# Fitting a minibinder to an ERAP1-like domain

This site mixes leucine, isoleucine and aromatic side chains with lysine, arginine and aspartate on a mostly helical surface. The chemical problem is to cover the greasy groups without stranding the charges away from water or a partner. The target is an arthropod ERAP1-like C-terminal domain-containing protein, possibly a single domain of it, and the binder has 79 residues.

Target sequence: MKRVLEFAMSDEVRSQDTVFVIISVAMTKVGRELAWNFLQENWQVLMERYQGGFLIARLVKSTTENFASEERAQELEAFFKEHPSPGTERTVQQSVETIRLNAEWLARDKDDIRAYLQSVCN

Starting binder: NKYSGGSMFQQLMRAARNIVRYLRQGRLLDAIREARAIHEAGVRRFAPDLPPPAEDASKKEVAAWMMEALEAFNKEILN

Predicted starting complex, target first:
Amino acid sequence: MKRVLEFAMSDEVRSQDTVFVIISVAMTKVGRELAWNFLQENWQVLMERYQGGFLIARLVKSTTENFASEERAQELEAFFKEHPSPGTERTVQQSVETIRLNAEWLARDKDDIRAYLQSVCN
Amino acid sequence: NKYSGGSMFQQLMRAARNIVRYLRQGRLLDAIREARAIHEAGVRRFAPDLPPPAEDASKKEVAAWMMEALEAFNKEILN
Repeated sequence: MKRVLEFAMSDEVRSQDTVFVIISVAMTKVGRELAWNFLQENWQVLMERYQGGFLIARLVKSTTENFASEERAQELEAFFKEHPSPGTERTVQQSVETIRLNAEWLARDKDDIRAYLQSVCN
Repeated sequence: NKYSGGSMFQQLMRAARNIVRYLRQGRLLDAIREARAIHEAGVRRFAPDLPPPAEDASKKEVAAWMMEALEAFNKEILN
């Protein structure tokens, strides 16, 4: 997966295809962490390549929205506070809110839902 | 669409909440329809070995299906 991400950044891959390769890696449990780390490590290059466009916003959203812990939400906030990103500020805020919502659902709603479903099966 | 209007997480949790609500209300057919819809929208991709509930599924079968779908999501998608 790391080599695929590095290849996606090369001149052999079209700029819009780069975004979709990274997003595809981020869709899996194993790849999500790798894709997020890759985005952080290459953020300056990605910002220069896509500045303020919908592709960089989509990259941020799709790489991060399936995280589900307060730790991850704080990690996003800290990273983008230290690396200001014109044109992605609302997307970052929305992703942080989504991650916190996911964490809330795991901590509370998942248990309530599972308990009811189990009671039906008993 | 799991990549355009909201995360697969949010879509699956919304569907699960709706299915529970329908089952509590005795609206079994609505629960089946919701389960089959979320299966097509995303569950079939992260749980390819889990078929959708049948159109004539019982309350217990829908509940068991939903539990299996949530477990598969936790295992295959969620960190």

Nothing here is measured in a laboratory: every structure and every outcome is a computed prediction. Each mutant is made from, and compared with, the best design so far, called the incumbent. Replacements are always in the binder, and target residues are marked as such.

## Y3F

Problem: Y3, in the binder's opening loop, has no lasting contact with the target. What does removing its hydroxyl with Y3F do?

Solution: Predicted binding is essentially unchanged, and the starting design stays. F3 is also unengaged, although binder F9 gains a backbone hydrogen bond to target N66.

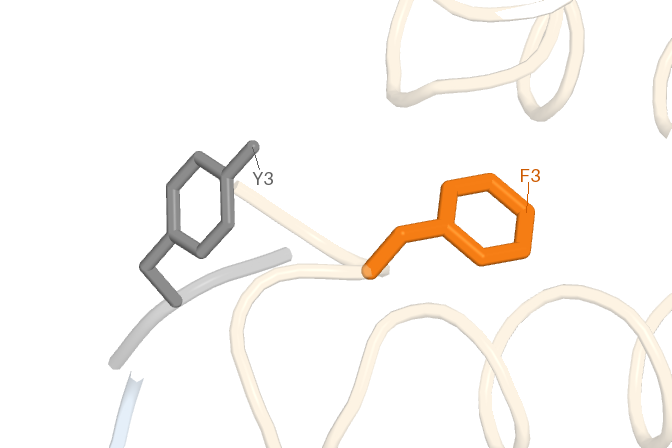
Y3F is overlaid with the old side chain gray and the new orange; target residues, blue in close-ups, are too distant to appear. Throughout, dashed lines are the polar contacts of just the one model drawn; only those that persist from model to model count as bonds in the text.

## R17V and M66R

Problem: R17 in helix 1 lies against target W105 and forms a salt bridge with target D109. M66 in helix 3 touches target L117. How do R17V and M66R fare together?

Solution: The mutant is a far poorer predicted binder, and the model cannot place it reliably. Losing a salt bridge and pushing a charge against leucine are both plausible causes.

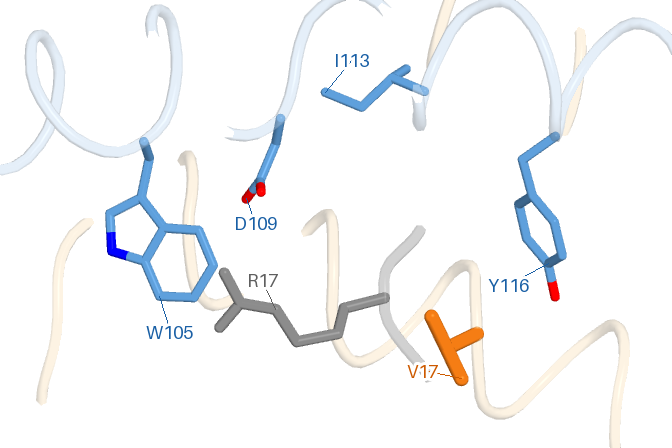
R17V is shown with target W105, D109, I113 and Y116.

## Y3F and M67L

Problem: M67 in helix 3 rests against target L117, Q118 and C121, while Y3 is free. What follows from Y3F with M67L?

Solution: Predicted binding is about the same, so neither is kept. L67 touches target R114, L117 and Q118, and binder K60 leaves target V120. Leucine seems an adequate hydrophobic substitute.

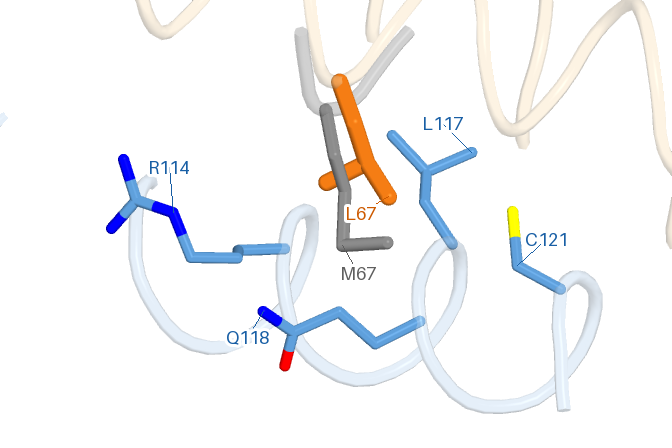
M67L appears with target R114, L117, Q118 and C121.

## L70Q and I77E

Problem: L70 in helix 3 grazes target I113, R114 and L117. I77, in the tail, makes a backbone hydrogen bond to target R32. What do the polar replacements L70Q and I77E do?

Solution: Predicted binding is improved, and this mutant becomes the incumbent. Q70 only brushes target I113 and L117, and E77 target F67. Elsewhere, binder M8 meets target M27, M8 and F9 make backbone hydrogen bonds to target N66, and F9 leaves target W105. Better seating of helix 1 may explain the gain, which cannot be assigned to either replacement.

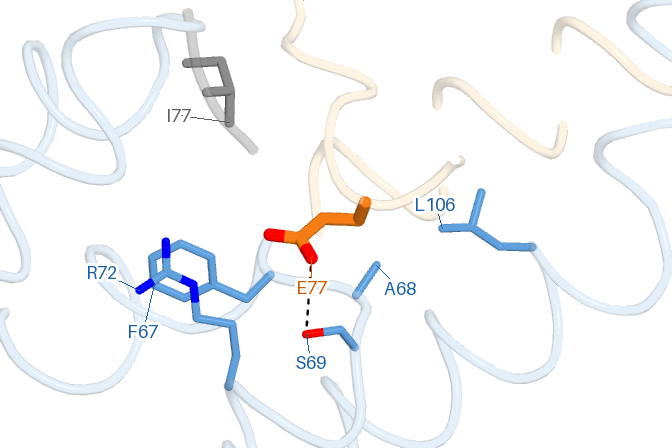
I77E is overlaid beside target F67, A68, S69, R72 and L106.

## F9H, K59Y and Q70L

Problem: F9 in helix 1 nestles among target N66, A68, N102 and L106. In helix 3, K59 touches target V120, and Q70 skims target I113 and L117. What happens with F9H, K59Y and Q70L?

Solution: By the model, this mutant is far less likely to bind, and no dependable arrangement emerges. Polar histidine may suit the F9 pocket badly, though the other replacements could contribute.

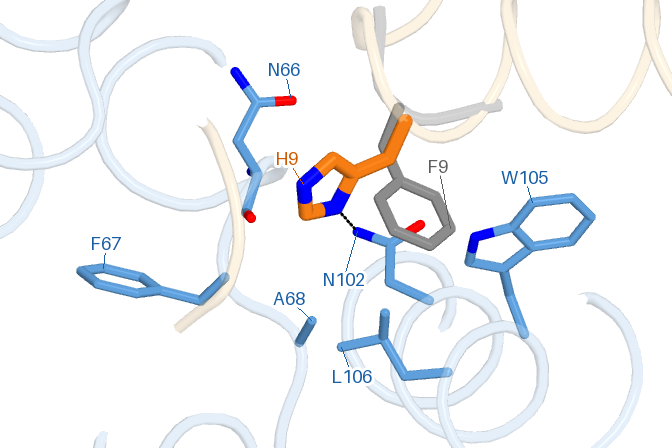
F9H is shown with target N66, F67, A68, N102, W105 and L106.

## N1Q

Problem: N1, at the binder's tip, has no persistent target partner. Does lengthening it with N1Q matter?

Solution: Predicted binding is effectively unchanged, and the incumbent stays. Q1 finds no partner either.

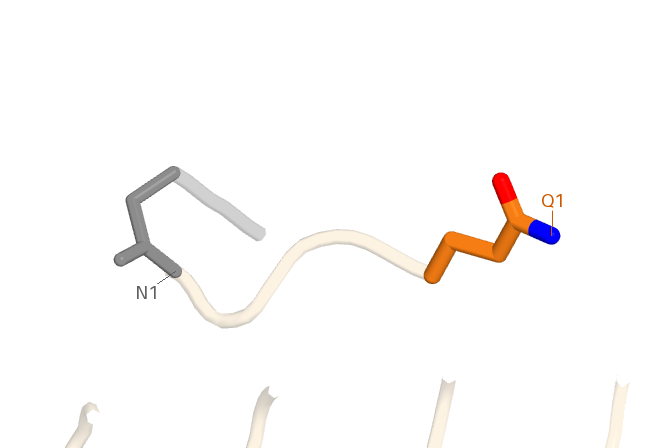
N1Q is overlaid, with no target residue near enough to draw.

## Y3F and E77L

Problem: E77 lightly touches target F67, and Y3 remains unengaged. What is the effect of Y3F with E77L?

Solution: The mutant is predicted to bind worse. L77 settles against target A68, N102 and L106, and the binder shifts. Helix 1 gains contacts with target T98, N102 and W105, but loses target M27 and the backbone bonds to target N66. A greasy tail may pull the binder out of register, but Y3F could also be responsible.

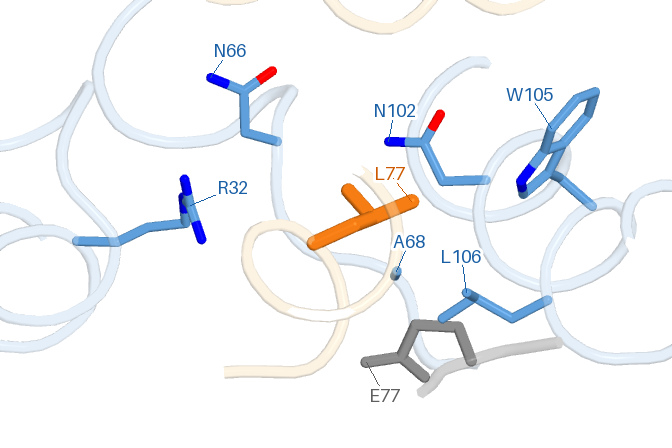
E77L is overlaid near target R32, N66, A68, N102, W105 and L106.

## Y3F after L70Q and I77E

Problem: Y3 still lacks a regular target contact. What does Y3F alone do to this incumbent?

Solution: Predicted binding is greatly reduced. F3 stays unengaged and binder R17 gains target I113, but M8 leaves target M27, F9 no longer rests against target N66, and Q10 loses its hydrogen bond to target N102. Contacts at position 3 do not explain this, and the result weakens the case against E77L.

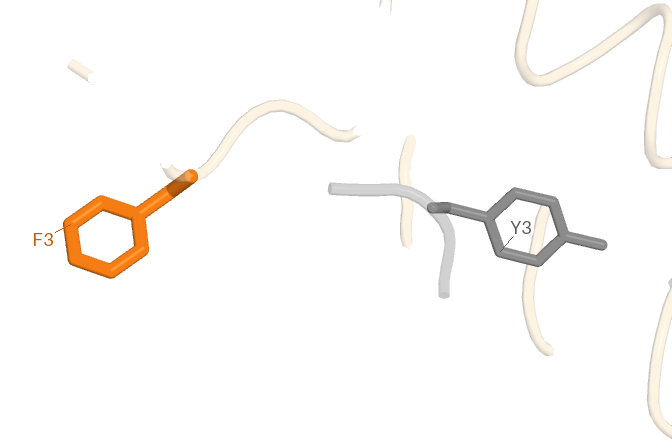
Y3F is overlaid, with no target residue in range.

## N1Q and Y3F

Problem: Neither N1 nor Y3 holds on to the target. How do N1Q and Y3F behave together?

Solution: The mutant is predicted to bind more weakly. Both positions remain free, while binder Q10 loses its hydrogen bond to target N102 and R24 its salt bridge to target D112. The single replacements point to Y3F, by an unclear mechanism.

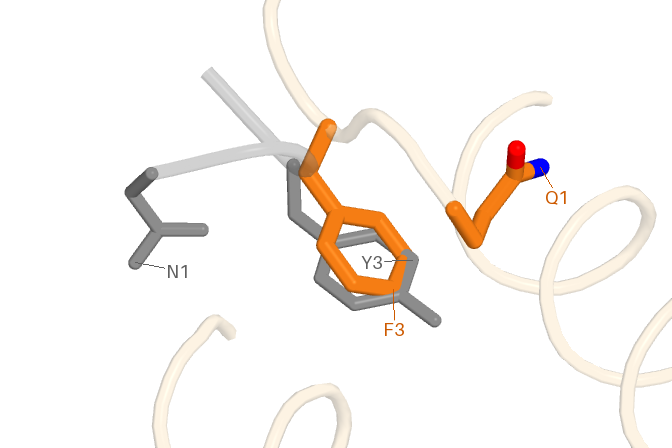
N1Q and Y3F are overlaid, with no target residue nearby.

## F9H, Q10H and E76Y

Problem: F9 sits among target N66, A68, N102 and L106. Its neighbour Q10 hydrogen-bonds to target N102 and touches target W105, while E76 in the tail grazes target K29. What do F9H, Q10H and E76Y do?

Solution: Predicted binding is sharply reduced, with no trustworthy placement. Both mutants carrying F9H fare badly, suggesting that the pocket prefers phenylalanine, although neither isolates that replacement.

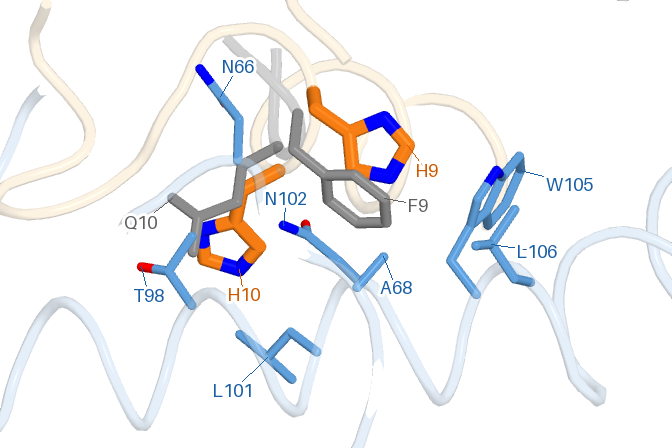
F9H and Q10H appear with target N66, A68, T98, L101, N102, W105 and L106.

## M13F

Problem: M13 in helix 1 lies against target W105 and L106. How does the aromatic replacement M13F fare?

Solution: It is predicted to bind more tightly and becomes the incumbent. F13 keeps both contacts and adds target D109 and I113, while binder R17 also reaches target I113. The broad, rigid ring probably covers this helical face more fully than methionine does.

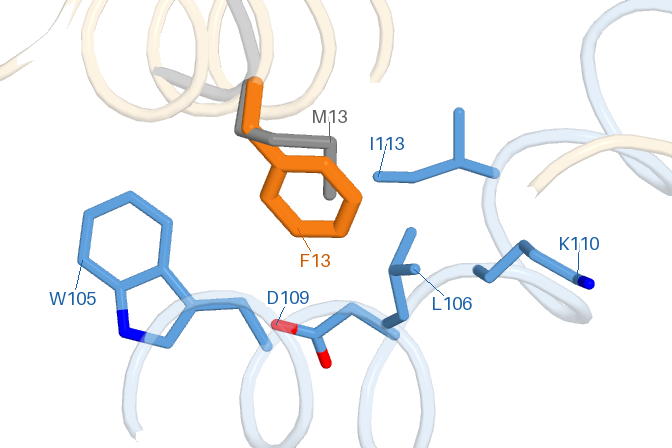
M13F is shown with target W105, L106, D109, K110 and I113.

## Y3F, M8F and N18R

Problem: In helix 1, M8 touches target M27 and makes a backbone bond to target N66. N18, like Y3, has no partner. What follows from Y3F, M8F and N18R?

Solution: This is a poorer predicted binder. F8 retains methionine's contacts, and F3 and R18 are unengaged. Binder F13 loses target L106, and R24 its backbone bond to target Y116. With Y3F present, the larger ring at position 8 need not be the cause.

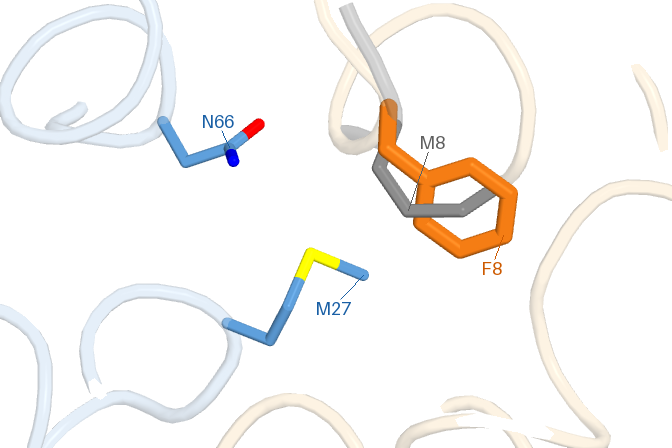
M8F appears with target M27 and N66.

## E71D, F73W and E77D

Problem: In helix 3, E71 grazes target K29, and F73 touches target R32 and N66, with a backbone bond to the former. E77 now meets target A68 and L106, with a backbone bond to target K110. What do E71D, F73W and E77D do?

Solution: Predicted binding is roughly unchanged, and none is kept. D71 forms a salt bridge with target R114, W73 keeps its neighbours but loses the backbone bond, and D77 merely brushes target V30. Gains and losses may cancel.

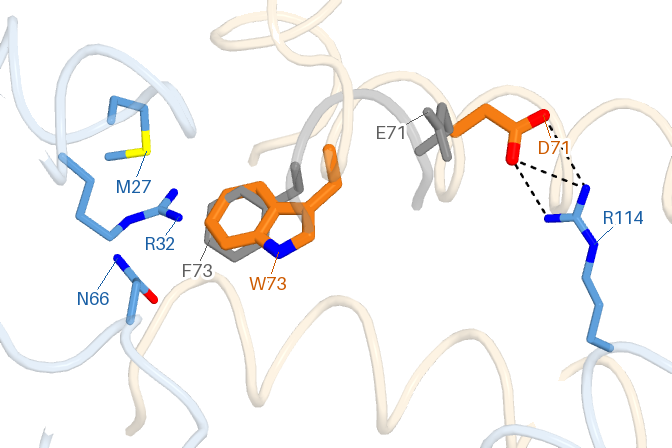
F73W and E71D are shown with target M27, R32, N66 and R114.

## N1Q, M67L and K75P

Problem: N1 is free, M67 touches target L117, Q118 and C121, and K75 in the tail lies against the like-charged target K29. What happens with N1Q, M67L and K75P?

Solution: The mutant is predicted to bind better and becomes the incumbent. Q1 stays free, L67 touches target L117 and Q118, and P75 skims target R32. Target K29 gains a salt bridge with binder E71 and contact with binder N74. Relief of charge repulsion is a likely reason, since N1Q and M67L appear neutral earlier, but K75P is not tested alone.

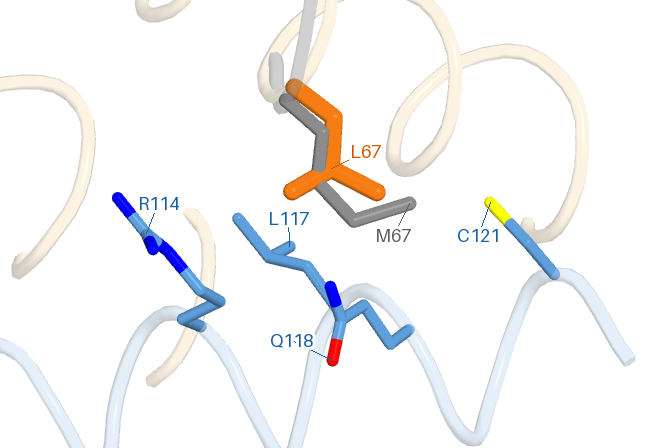
M67L is shown beside target R114, L117, Q118 and C121.

## A16F and L23V

Problem: In helix 1, A16 just reaches target I113, and L23 leans on target Y116. How do A16F and L23V fare?

Solution: The mutant is predicted to bind far more weakly. F16 meets target I113, V23 retains target Y116, and binder A72 gains a backbone bond to target K29. However, V20 loses target I113 and L117, and K59 loses target V120. The ring may wedge the helices apart, or valine may be too short.

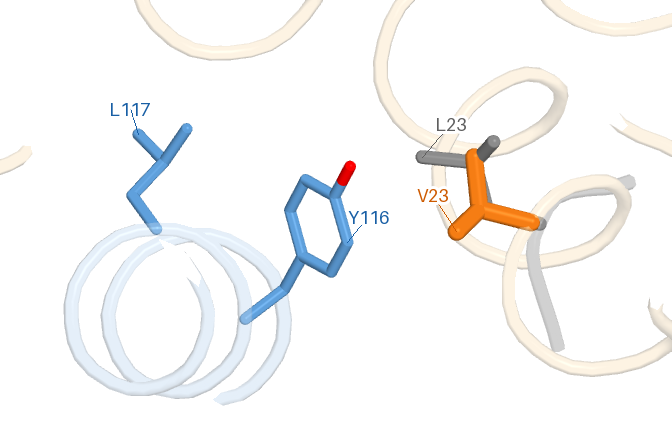
L23V appears with target Y116 and L117.

## A63Y and A72P

Problem: In helix 3, A63 sits against target L117 and V120, and A72 grazes target K29. What do A63Y and A72P do?

Solution: The model finds binding far less likely and gives no reliable complex. Tyrosine may overfill a tight space, and proline, lacking a backbone NH, may disrupt the helix.

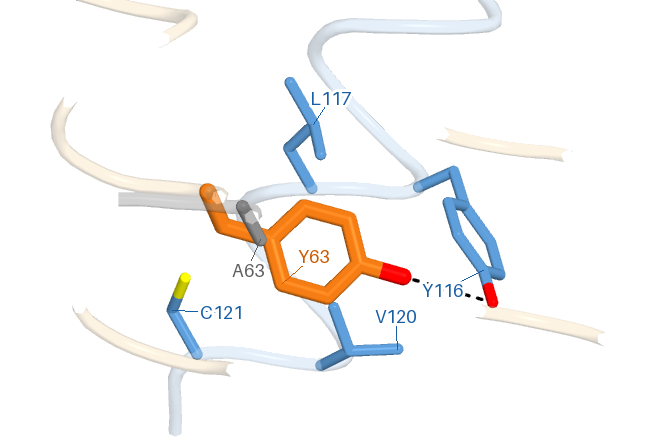
A63Y is shown with target Y116, L117, V120 and C121.

## E71D

Problem: E71 forms a salt bridge with target K29. What does shortening it with E71D do?

Solution: Predicted binding is about unchanged, so the incumbent stays. D71 pairs with target R114 instead, which also hydrogen-bonds to binder Q70, while N74 leaves target K29. One salt bridge apparently substitutes for the other.

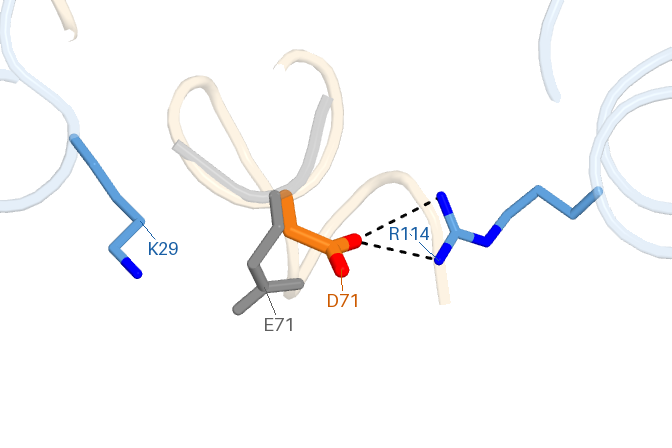
E71D appears with target K29 and R114.

## The resulting design

The best design carries N1Q, M13F, M67L, L70Q, K75P and I77E. It is a far better predicted binder than the start, with a confidently modelled interface.

Final binder: QKYSGGSMFQQLFRAARNIVRYLRQGRLLDAIREARAIHEAGVRRFAPDLPPPAEDASKKEVAAWMLEAQEAFNPEELN

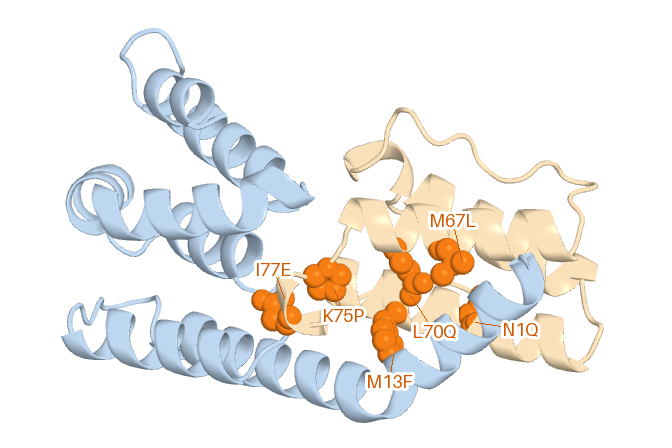
The final complex shows the target in pale blue, the binder in pale orange and the replaced side chains as orange spheres.

## What this target wants

The predictions favor a hydrophobic strip along helix 1: phenylalanine at 9 beside target A68 and L106, phenylalanine at 13 spanning target W105 to I113, and aliphatic V20 and L23 against target Y116. Only F13 is supported by an isolated replacement. From helix 3, small A63 and hydrophobic M66 and L67 cover target L117.

Around this core, the favored design makes backbone bonds from M8 and F9 to target N66, and a hydrogen bond from Q10 to target N102. Binder R17 and R24 pair with target D109 and D112, and either acid serves at 71. Polar residues at 70 and 77 are favored as a pair.

With less certainty, because these changes come in groups, the predictions argue against histidine at 9, bulk at 16 or 63, charge at 66, proline at 72 and lysine at 75. They also favor keeping Y3, although it makes no lasting target contact.